Biochemist: The target is a P-II family nitrogen regulator from Rhodocyclales.

Its sequence: MTALAHIGRGIEKKLLTAIIRPGKGRRLLEQFAEAPGVLSMSHHHARGTGSSWSQRGKRFFTEQDVLIVLVEADHADAVFAGLYAAAGLGEQGAGMIFSETVLRGHPMMPLDAADW

The starting minibinder: GRRRRYRVRRTIRKLPDGLYRVRLEFTDLDDPDDVYAVEFLAEPGEIPVRDAPELPEEYTGEYEVEVAEAN

Structure prediction before any mutation:
Amino acid sequence: MTALAHIGRGIEKKLLTAIIRPGKGRRLLEQFAEAPGVLSMSHHHARGTGSSWSQRGKRFFTEQDVLIVLVEADHADAVFAGLYAAAGLGEQGAGMIFSETVLRGHPMMPLDAADW
Amino acid sequence: GRRRRYRVRRTIRKLPDGLYRVRLEFTDLDDPDDVYAVEFLAEPGEIPVRDAPELPEEYTGEYEVEVAEAN
Repeated sequence: MTALAHIGRGIEKKLLTAIIRPGKGRRLLEQFAEAPGVLSMSHHHARGTGSSWSQRGKRFFTEQDVLIVLVEADHADAVFAGLYAAAGLGEQGAGMIFSETVLRGHPMMPLDAADW
Repeated sequence: GRRRRYRVRRTIRKLPDGLYRVRLEFTDLDDPDDVYAVEFLAEPGEIPVRDAPELPEEYTGEYEVEVAEAN
């Protein structure tokens, strides 16, 4: 039923990426993988490098956890806020989180309020 | 928390064992000499790609994001 009403229009999704201190990824995966609107979630052990670390007198490989969450747009803000809080990202040096829009299929005009 | 604008360069490369190496490179738009990157390994099903109908052997995309991080 719903798929016929949306032929040629993808369900809008957000891709959330969180870079956090190592050791928190599994717990956050368990907490959020079945949250409303979450379509998939994974966590990864990552290494970080870069000149931003040198501003603090550090340039080194460092362990990080990375969470990647595909979520329906209608639930993305809630999952974003939940991850921010649960990962403690309000604490200095705890990490970062950002959101980006994911389009379905070939890069065409995204389905949004203007197309409806 | 505070919001900063970054350019993200996402590079995905298929490795011989079938895993993918993912690199996210962040360039601070307010301080472009300040570059930070993370790398990790992922399985094919763990990589949702923007604007790609299938996961290629190599993919590079760039976009701007607003990042939430601590003050």

Structural biologist: All structures and effects on binding here are computed from a model of the interface, not measured.

Biochemist: What comes of changing the binder's Glu69 to Leu and Ala70 to Gln?

Structural biologist: Glu69, on strand 4, rests against target Met96, while Ala70 makes a backbone hydrogen bond to target Leu89. The mutant is computed to be unfavorable. Both contacts disappear, as does binder Ala68's backbone pairing with target Ile97, suggesting that the strand's end loosens.

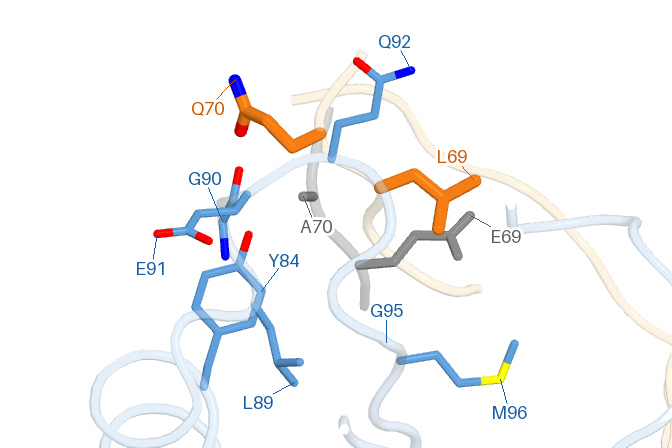
Ala70 to Gln and Glu69 to Leu near target Leu89 and Met96, with old side chains gray, new ones orange and target residues blue. These views use one predicted model apiece and draw its polar contacts as dashes; only those that persist from model to model count as bonds in the text.

Biochemist: How about Phe26 to Gln, Asp34 to Thr and Leu41 to Val?

Structural biologist: Phe26, on strand 2, lies against target Ile19, Met96 and Phe98. Asp34 grazes target Ser51, and Leu41's backbone bonds to target His44. Predicted affinity is lower. The binder shifts, the His44 bond goes, and Gln26 reaches only Met96. A polar amide probably suits this hydrophobic patch poorly.

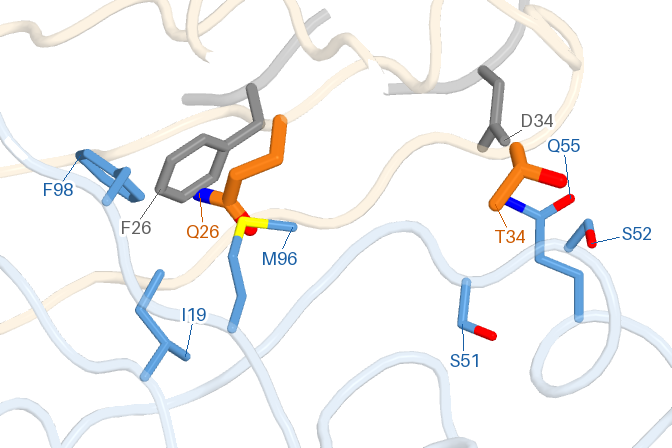
Phe26 to Gln and Asp34 to Thr, with target Ile19, Ser51, Met96 and Phe98.

Biochemist: And Glu39 to Asp, Val49 to Leu and Asp51 to Glu?

Structural biologist: Glu39, on strand 3, pairs with target Arg47's backbone. In the following loop, Val49 has no lasting contact and Asp51 skims target Gly105. This mutant comes out ahead in the prediction and becomes the template, the design that further replacements build on. Asp39 keeps the pairing, Leu49 brushes target His106, and binder Arg3 meets target Phe80. These modest changes don't clearly explain the gain.

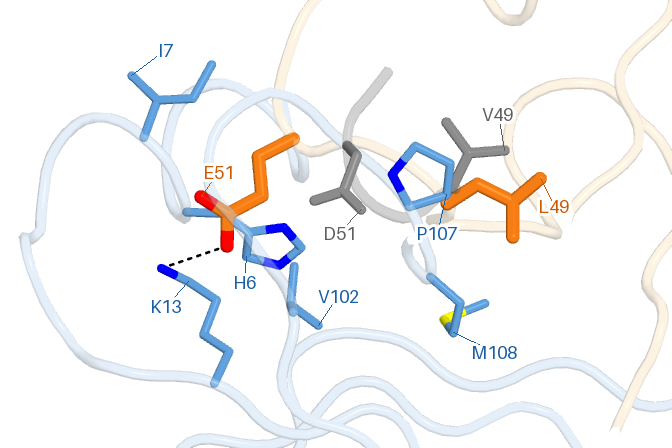
Asp51 to Glu and Val49 to Leu near target Val102, Pro107 and Met108, with the old binder laid onto the new pose.

Biochemist: What about Val35 to Thr with Ala70 to Gly?

Structural biologist: Val35 pairs with target Ser51's backbone. Ala70 bonds to target Leu89 and leans on the loop from Gly90 to Gln92. The combination is expected to enhance affinity, and both enter the template. Gly70 keeps the bond without the packing, while Thr35 only lightly touches Ser51. Glycine's flexibility may ease the fit, though neither replacement can be credited alone.

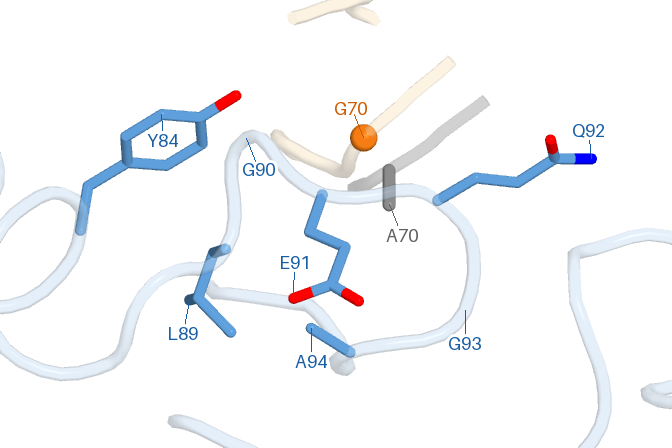
Ala70 to Gly beside target Leu89, Gly90, Glu91 and Gln92.

Biochemist: Suppose Tyr36 goes to Asp and Glu69 to Asp?

Structural biologist: Tyr36 covers target Gly48 to Gly50 and Trp53, and hydrogen-bonds to target Gln64. Glu69 touches target Met96, its backbone now bonding to Tyr84. The pair is predicted to be harmful, so the template stays. Asp36 bonds to target Ser51 but loses Gly48, Thr49 and Gln64, while Asp69 retains its contacts. A small charged group may be a poor substitute for the ring.

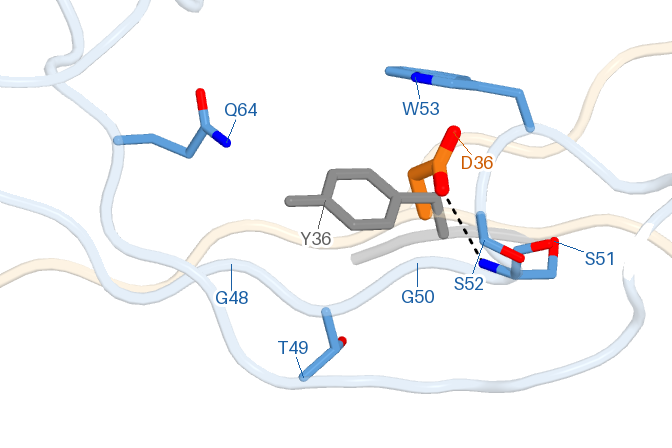
Tyr36 to Asp among target Thr49, Ser51, Trp53 and Gln64.

Biochemist: What happens with Phe26 to Tyr, Ala37 to Arg and Arg50 to Asp?

Structural biologist: Phe26 sits on the target's hydrophobic patch, Ala37 pairs with target Thr49's backbone, and Arg50 has no regular partner. Predicted affinity is far lower. The binder moves and Tyr26 loses target Phe98, although Arg37 keeps the pairing and Asp50 forms a salt bridge with target Lys13. Burying a hydroxyl could be costly, but the other replacements may contribute.

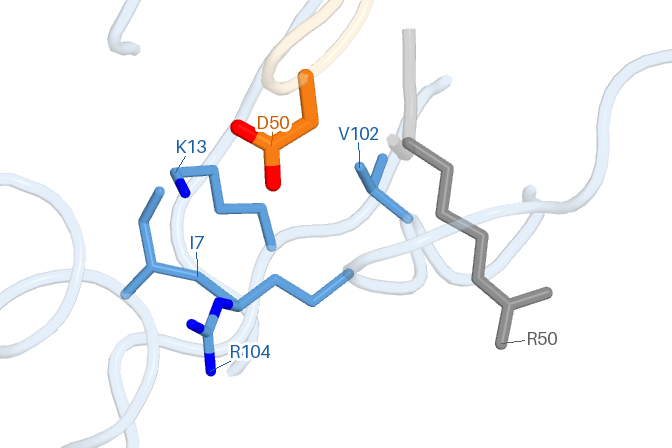
Arg50 to Asp near target Lys13 and Arg104, with the old binder laid onto the new pose.

Biochemist: On strand 1, what of Tyr6 to Met, Val8 to Leu and Arg10 to Lys?

Structural biologist: Tyr6 contacts target Met96, Val8 just reaches Phe98, and Arg10 forms a salt bridge with Glu100. The mutant is computed to be favorable and takes over as template. Met6 lets go, Lys10 preserves the bridge, and the longer Leu8 settles against Phe98. Binder Gly45 and Arg50 gain backbone bonds to target Met109 and Leu103. Fuller hydrophobic packing and a better-anchored loop may both help.

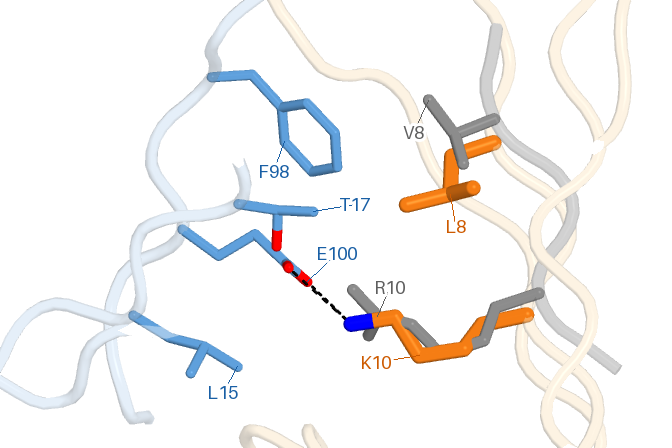
Arg10 to Lys and Val8 to Leu, with target Phe98 and Glu100.

Biochemist: And Tyr36 to Phe plus Ile47 to Leu?

Structural biologist: Tyr36 lies over target Gly48, Thr49 and Trp53, and Ile47 grazes target Pro107 and Met108. The changes are predicted to be harmless but no improvement, and are not kept. Phe36 turns to target Met96, which binder Phe26 relinquishes, and Leu47 loses contact. The tyrosine's hydroxyl seems dispensable.

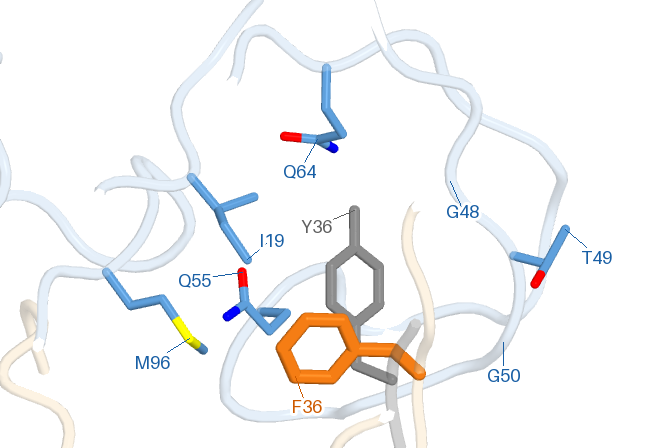
Tyr36 to Phe, with target Gly48, Thr49 and Met96.

Biochemist: How do Leu8 to Ile and Phe26 to Ile fare?

Structural biologist: Both old residues touch target Phe98, and Phe26 also spans Ile19 and Met96. The mutant comes out behind in the prediction. Ile8 still meets Phe98, but Ile26 keeps only Met96, and several backbone bonds to the target's tail vanish. Being hydrophobic is apparently insufficient at 26, where the ring's reach may matter.

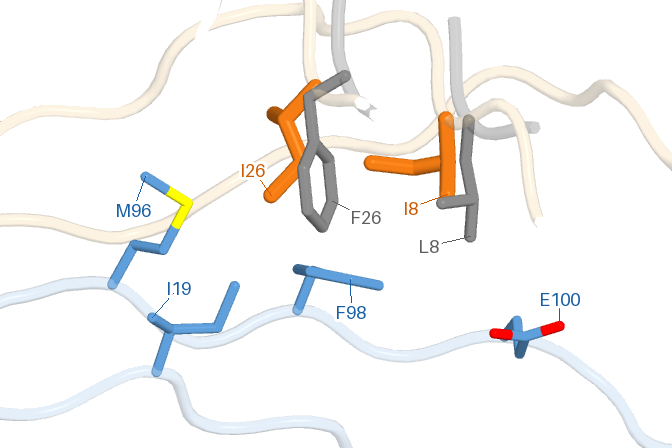
Phe26 to Ile and Leu8 to Ile against target Ile19, Met96 and Phe98.

Biochemist: What about Thr35 to Pro, Gly45 to Val and Glu69 to Asp?

Structural biologist: Thr35 and Gly45 now make backbone bonds to target Ser51 and Met109 respectively, and Glu69 contacts target Tyr84 and Met96. Together these replacements are expected to reduce affinity. Asp69 holds its contacts, but Pro35 and Val45 forfeit their bonds. Proline has no amide hydrogen to donate, and valine may resist a loop shape that glycine allows.

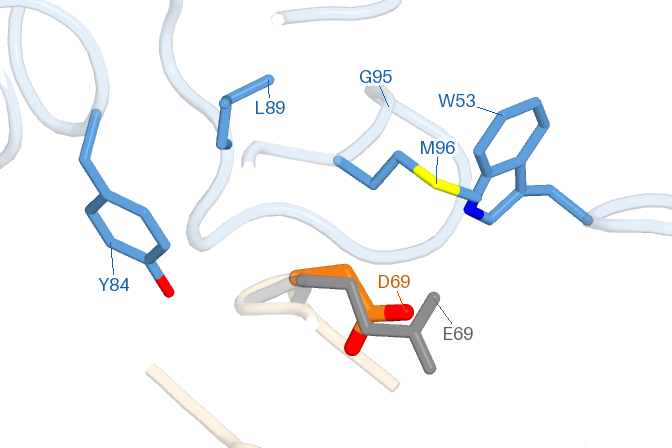
Glu69 to Asp near target Tyr84 and Met96.

Biochemist: And Thr35 to Val, Ile47 to Leu and Leu49 to Val?

Structural biologist: Thr35 bonds to target Ser51, Ile47 skims the target's tail, and Leu49 rests on its Pro107. Predicted affinity is essentially unchanged, as is the template. Val35 maintains the backbone pairing, Leu47 grazes target Met108, and Val49's backbone bonds to target His106. Returning 35 and 49 to their starting residues suggests that neither earlier replacement is essential.

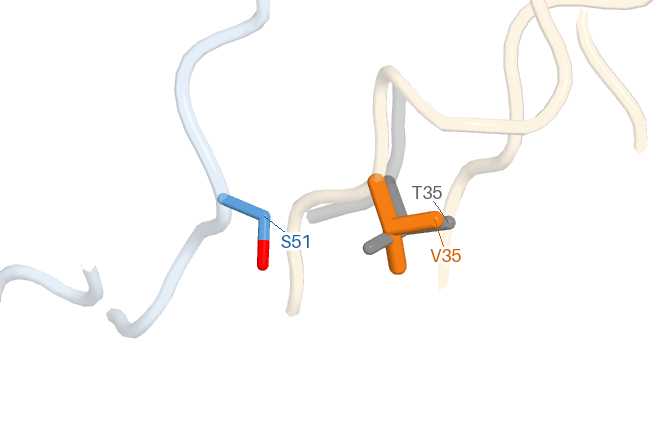
Thr35 to Val beside target Ser51.

Biochemist: What follows from Pro53 to Val with Val67 to Leu?

Structural biologist: Pro53 touches target Arg104, and Val67, on strand 4, contacts target Met96 and Phe98. The mutant is computed to be neutral and is set aside. Leu67 keeps both partners, so a larger aliphatic group appears to fit. Val53 leaves Arg104, and binder Arg50 replaces Tyr63 at target Glu100, perhaps an even trade.

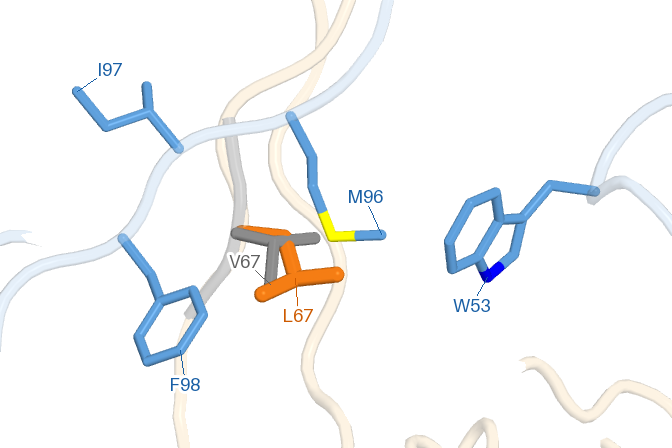
Val67 to Leu next to target Met96 and Phe98.

Biochemist: How about Ala52 to Asp, Val67 to Pro and Glu69 to Gly?

Structural biologist: Ala52 pairs with target Gly105's backbone, while Val67 and Glu69 flank target Met96, with Glu69 also bonding to Tyr84. This set is predicted to be harmful. Asp52 detaches and Gly69 loses its bond and packing, though Pro67 keeps its partners. Proline and glycine both tend to destabilize strands, which may weaken this edge.

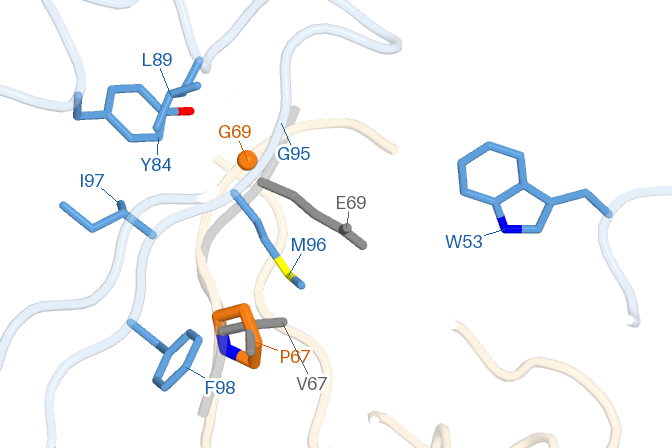
Glu69 to Gly and Val67 to Pro, with target Tyr84, Met96 and Phe98.

Biochemist: What of Tyr36 to Thr, Phe40 to Asn and Val67 to Phe?

Structural biologist: Tyr36 reaches target Trp53, Phe40 nestles among target His44, Ala46 and Val66, and Val67 meets target Met96 and Phe98. The mutant comes out far behind in the prediction. No reliable binding arrangement emerges, so new contacts cannot be read. Losing Phe40's nonpolar bulk is a plausible cause, as is crowding at 67.

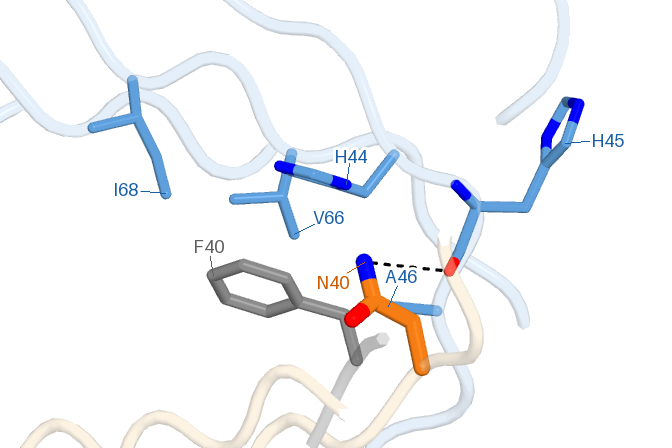
Phe40 to Asn among target His44, Ala46, Val66 and Ile68.

Biochemist: And Leu8 to Val, Val65 to Pro and Gly70 to Pro?

Structural biologist: Leu8 and Val65 both press on target Phe98, and Gly70 bonds to target Leu89. These replacements are expected to reduce affinity sharply. Val8 and Pro65 still touch Phe98, but Pro70 loses the Leu89 bond, and contacts with the target's tail fall away. The prolines probably distort the backbone along strand 4.

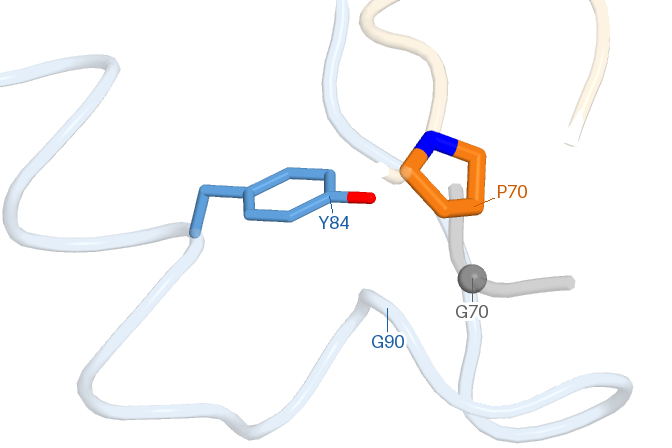
Gly70 to Pro near target Tyr84 and Gly90, with the old binder laid onto the new pose.

Biochemist: What about Arg4 to Ser, Tyr36 to Gln and Gly70 to Phe?

Structural biologist: Arg4 has no persistent contact, Tyr36 covers target Gly48, Thr49 and Trp53, and Gly70 holds target Leu89. The mutant comes out level in the prediction and is not adopted. Ser4 stays free, Gln36 finds target Arg59 and Phe60, and Phe70 keeps the Leu89 bond while touching Glu91 and Gln92. That bond seems to matter more than side-chain size.

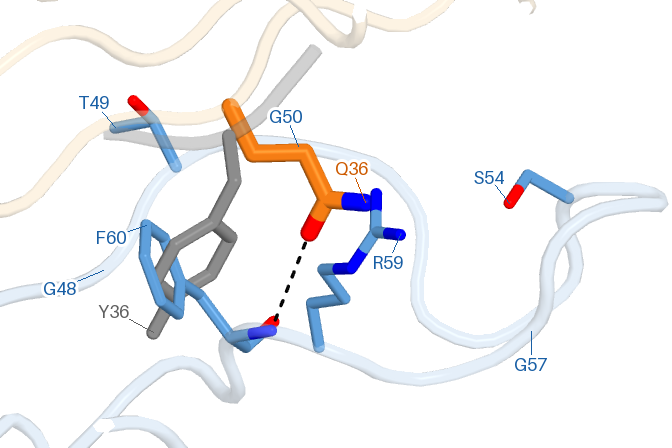
Tyr36 to Gln, with target Gly48, Thr49, Arg59 and Phe60.

Biochemist: Which design is best overall?

Structural biologist: The template carrying Met6, Leu8, Lys10, Thr35, Asp39, Leu49, Glu51 and Gly70. Its predicted affinity is far higher than the starting design's, and its interface is modelled with confidence.

Its sequence: GRRRRMRLRKTIRKLPDGLYRVRLEFTDLDDPDDTYAVDFLAEPGEIPLREAPELPEEYTGEYEVEVAEGN

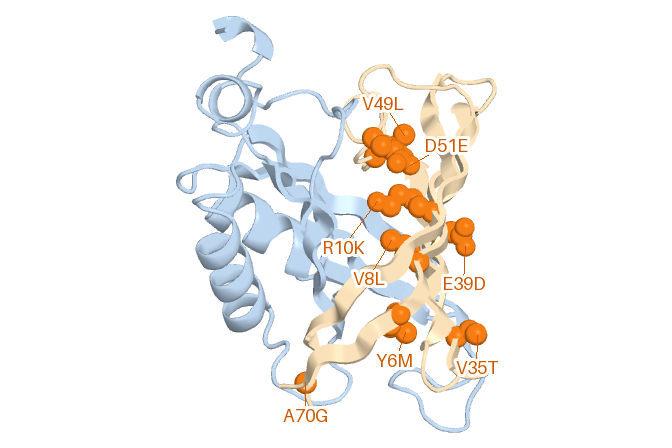
The final complex, with the target pale blue, the binder pale orange and side chains that differ from the start as orange spheres.

Biochemist: So what does this target want from a binder?

Structural biologist: The predictions favor hydrophobic cover for target Ile19, Met96 and Phe98: phenylalanine at binder position 26, supported by aliphatic residues at 8, 65 and 67. They also favor keeping Phe40 against target His44, Ala46 and Val66, and a positive residue at 10 facing target Glu100.

Backbone bonds carry much of the rest. Binder strand 3 pairs with target Arg47, Thr49 and Ser51, positions 68 to 70 hold target Ile97, Tyr84 and Leu89, and the loop from 45 to 52 follows the target's tail. Position 36 tolerates Tyr, Phe or Gln, and 70 tolerates Gly or Phe.

The predictions argue against proline at 35, 65, 67 or 70, small polar residues at 36 or 40, and replacing Phe26 or Glu69. Each of these came with other replacements, so the individual costs remain inferences.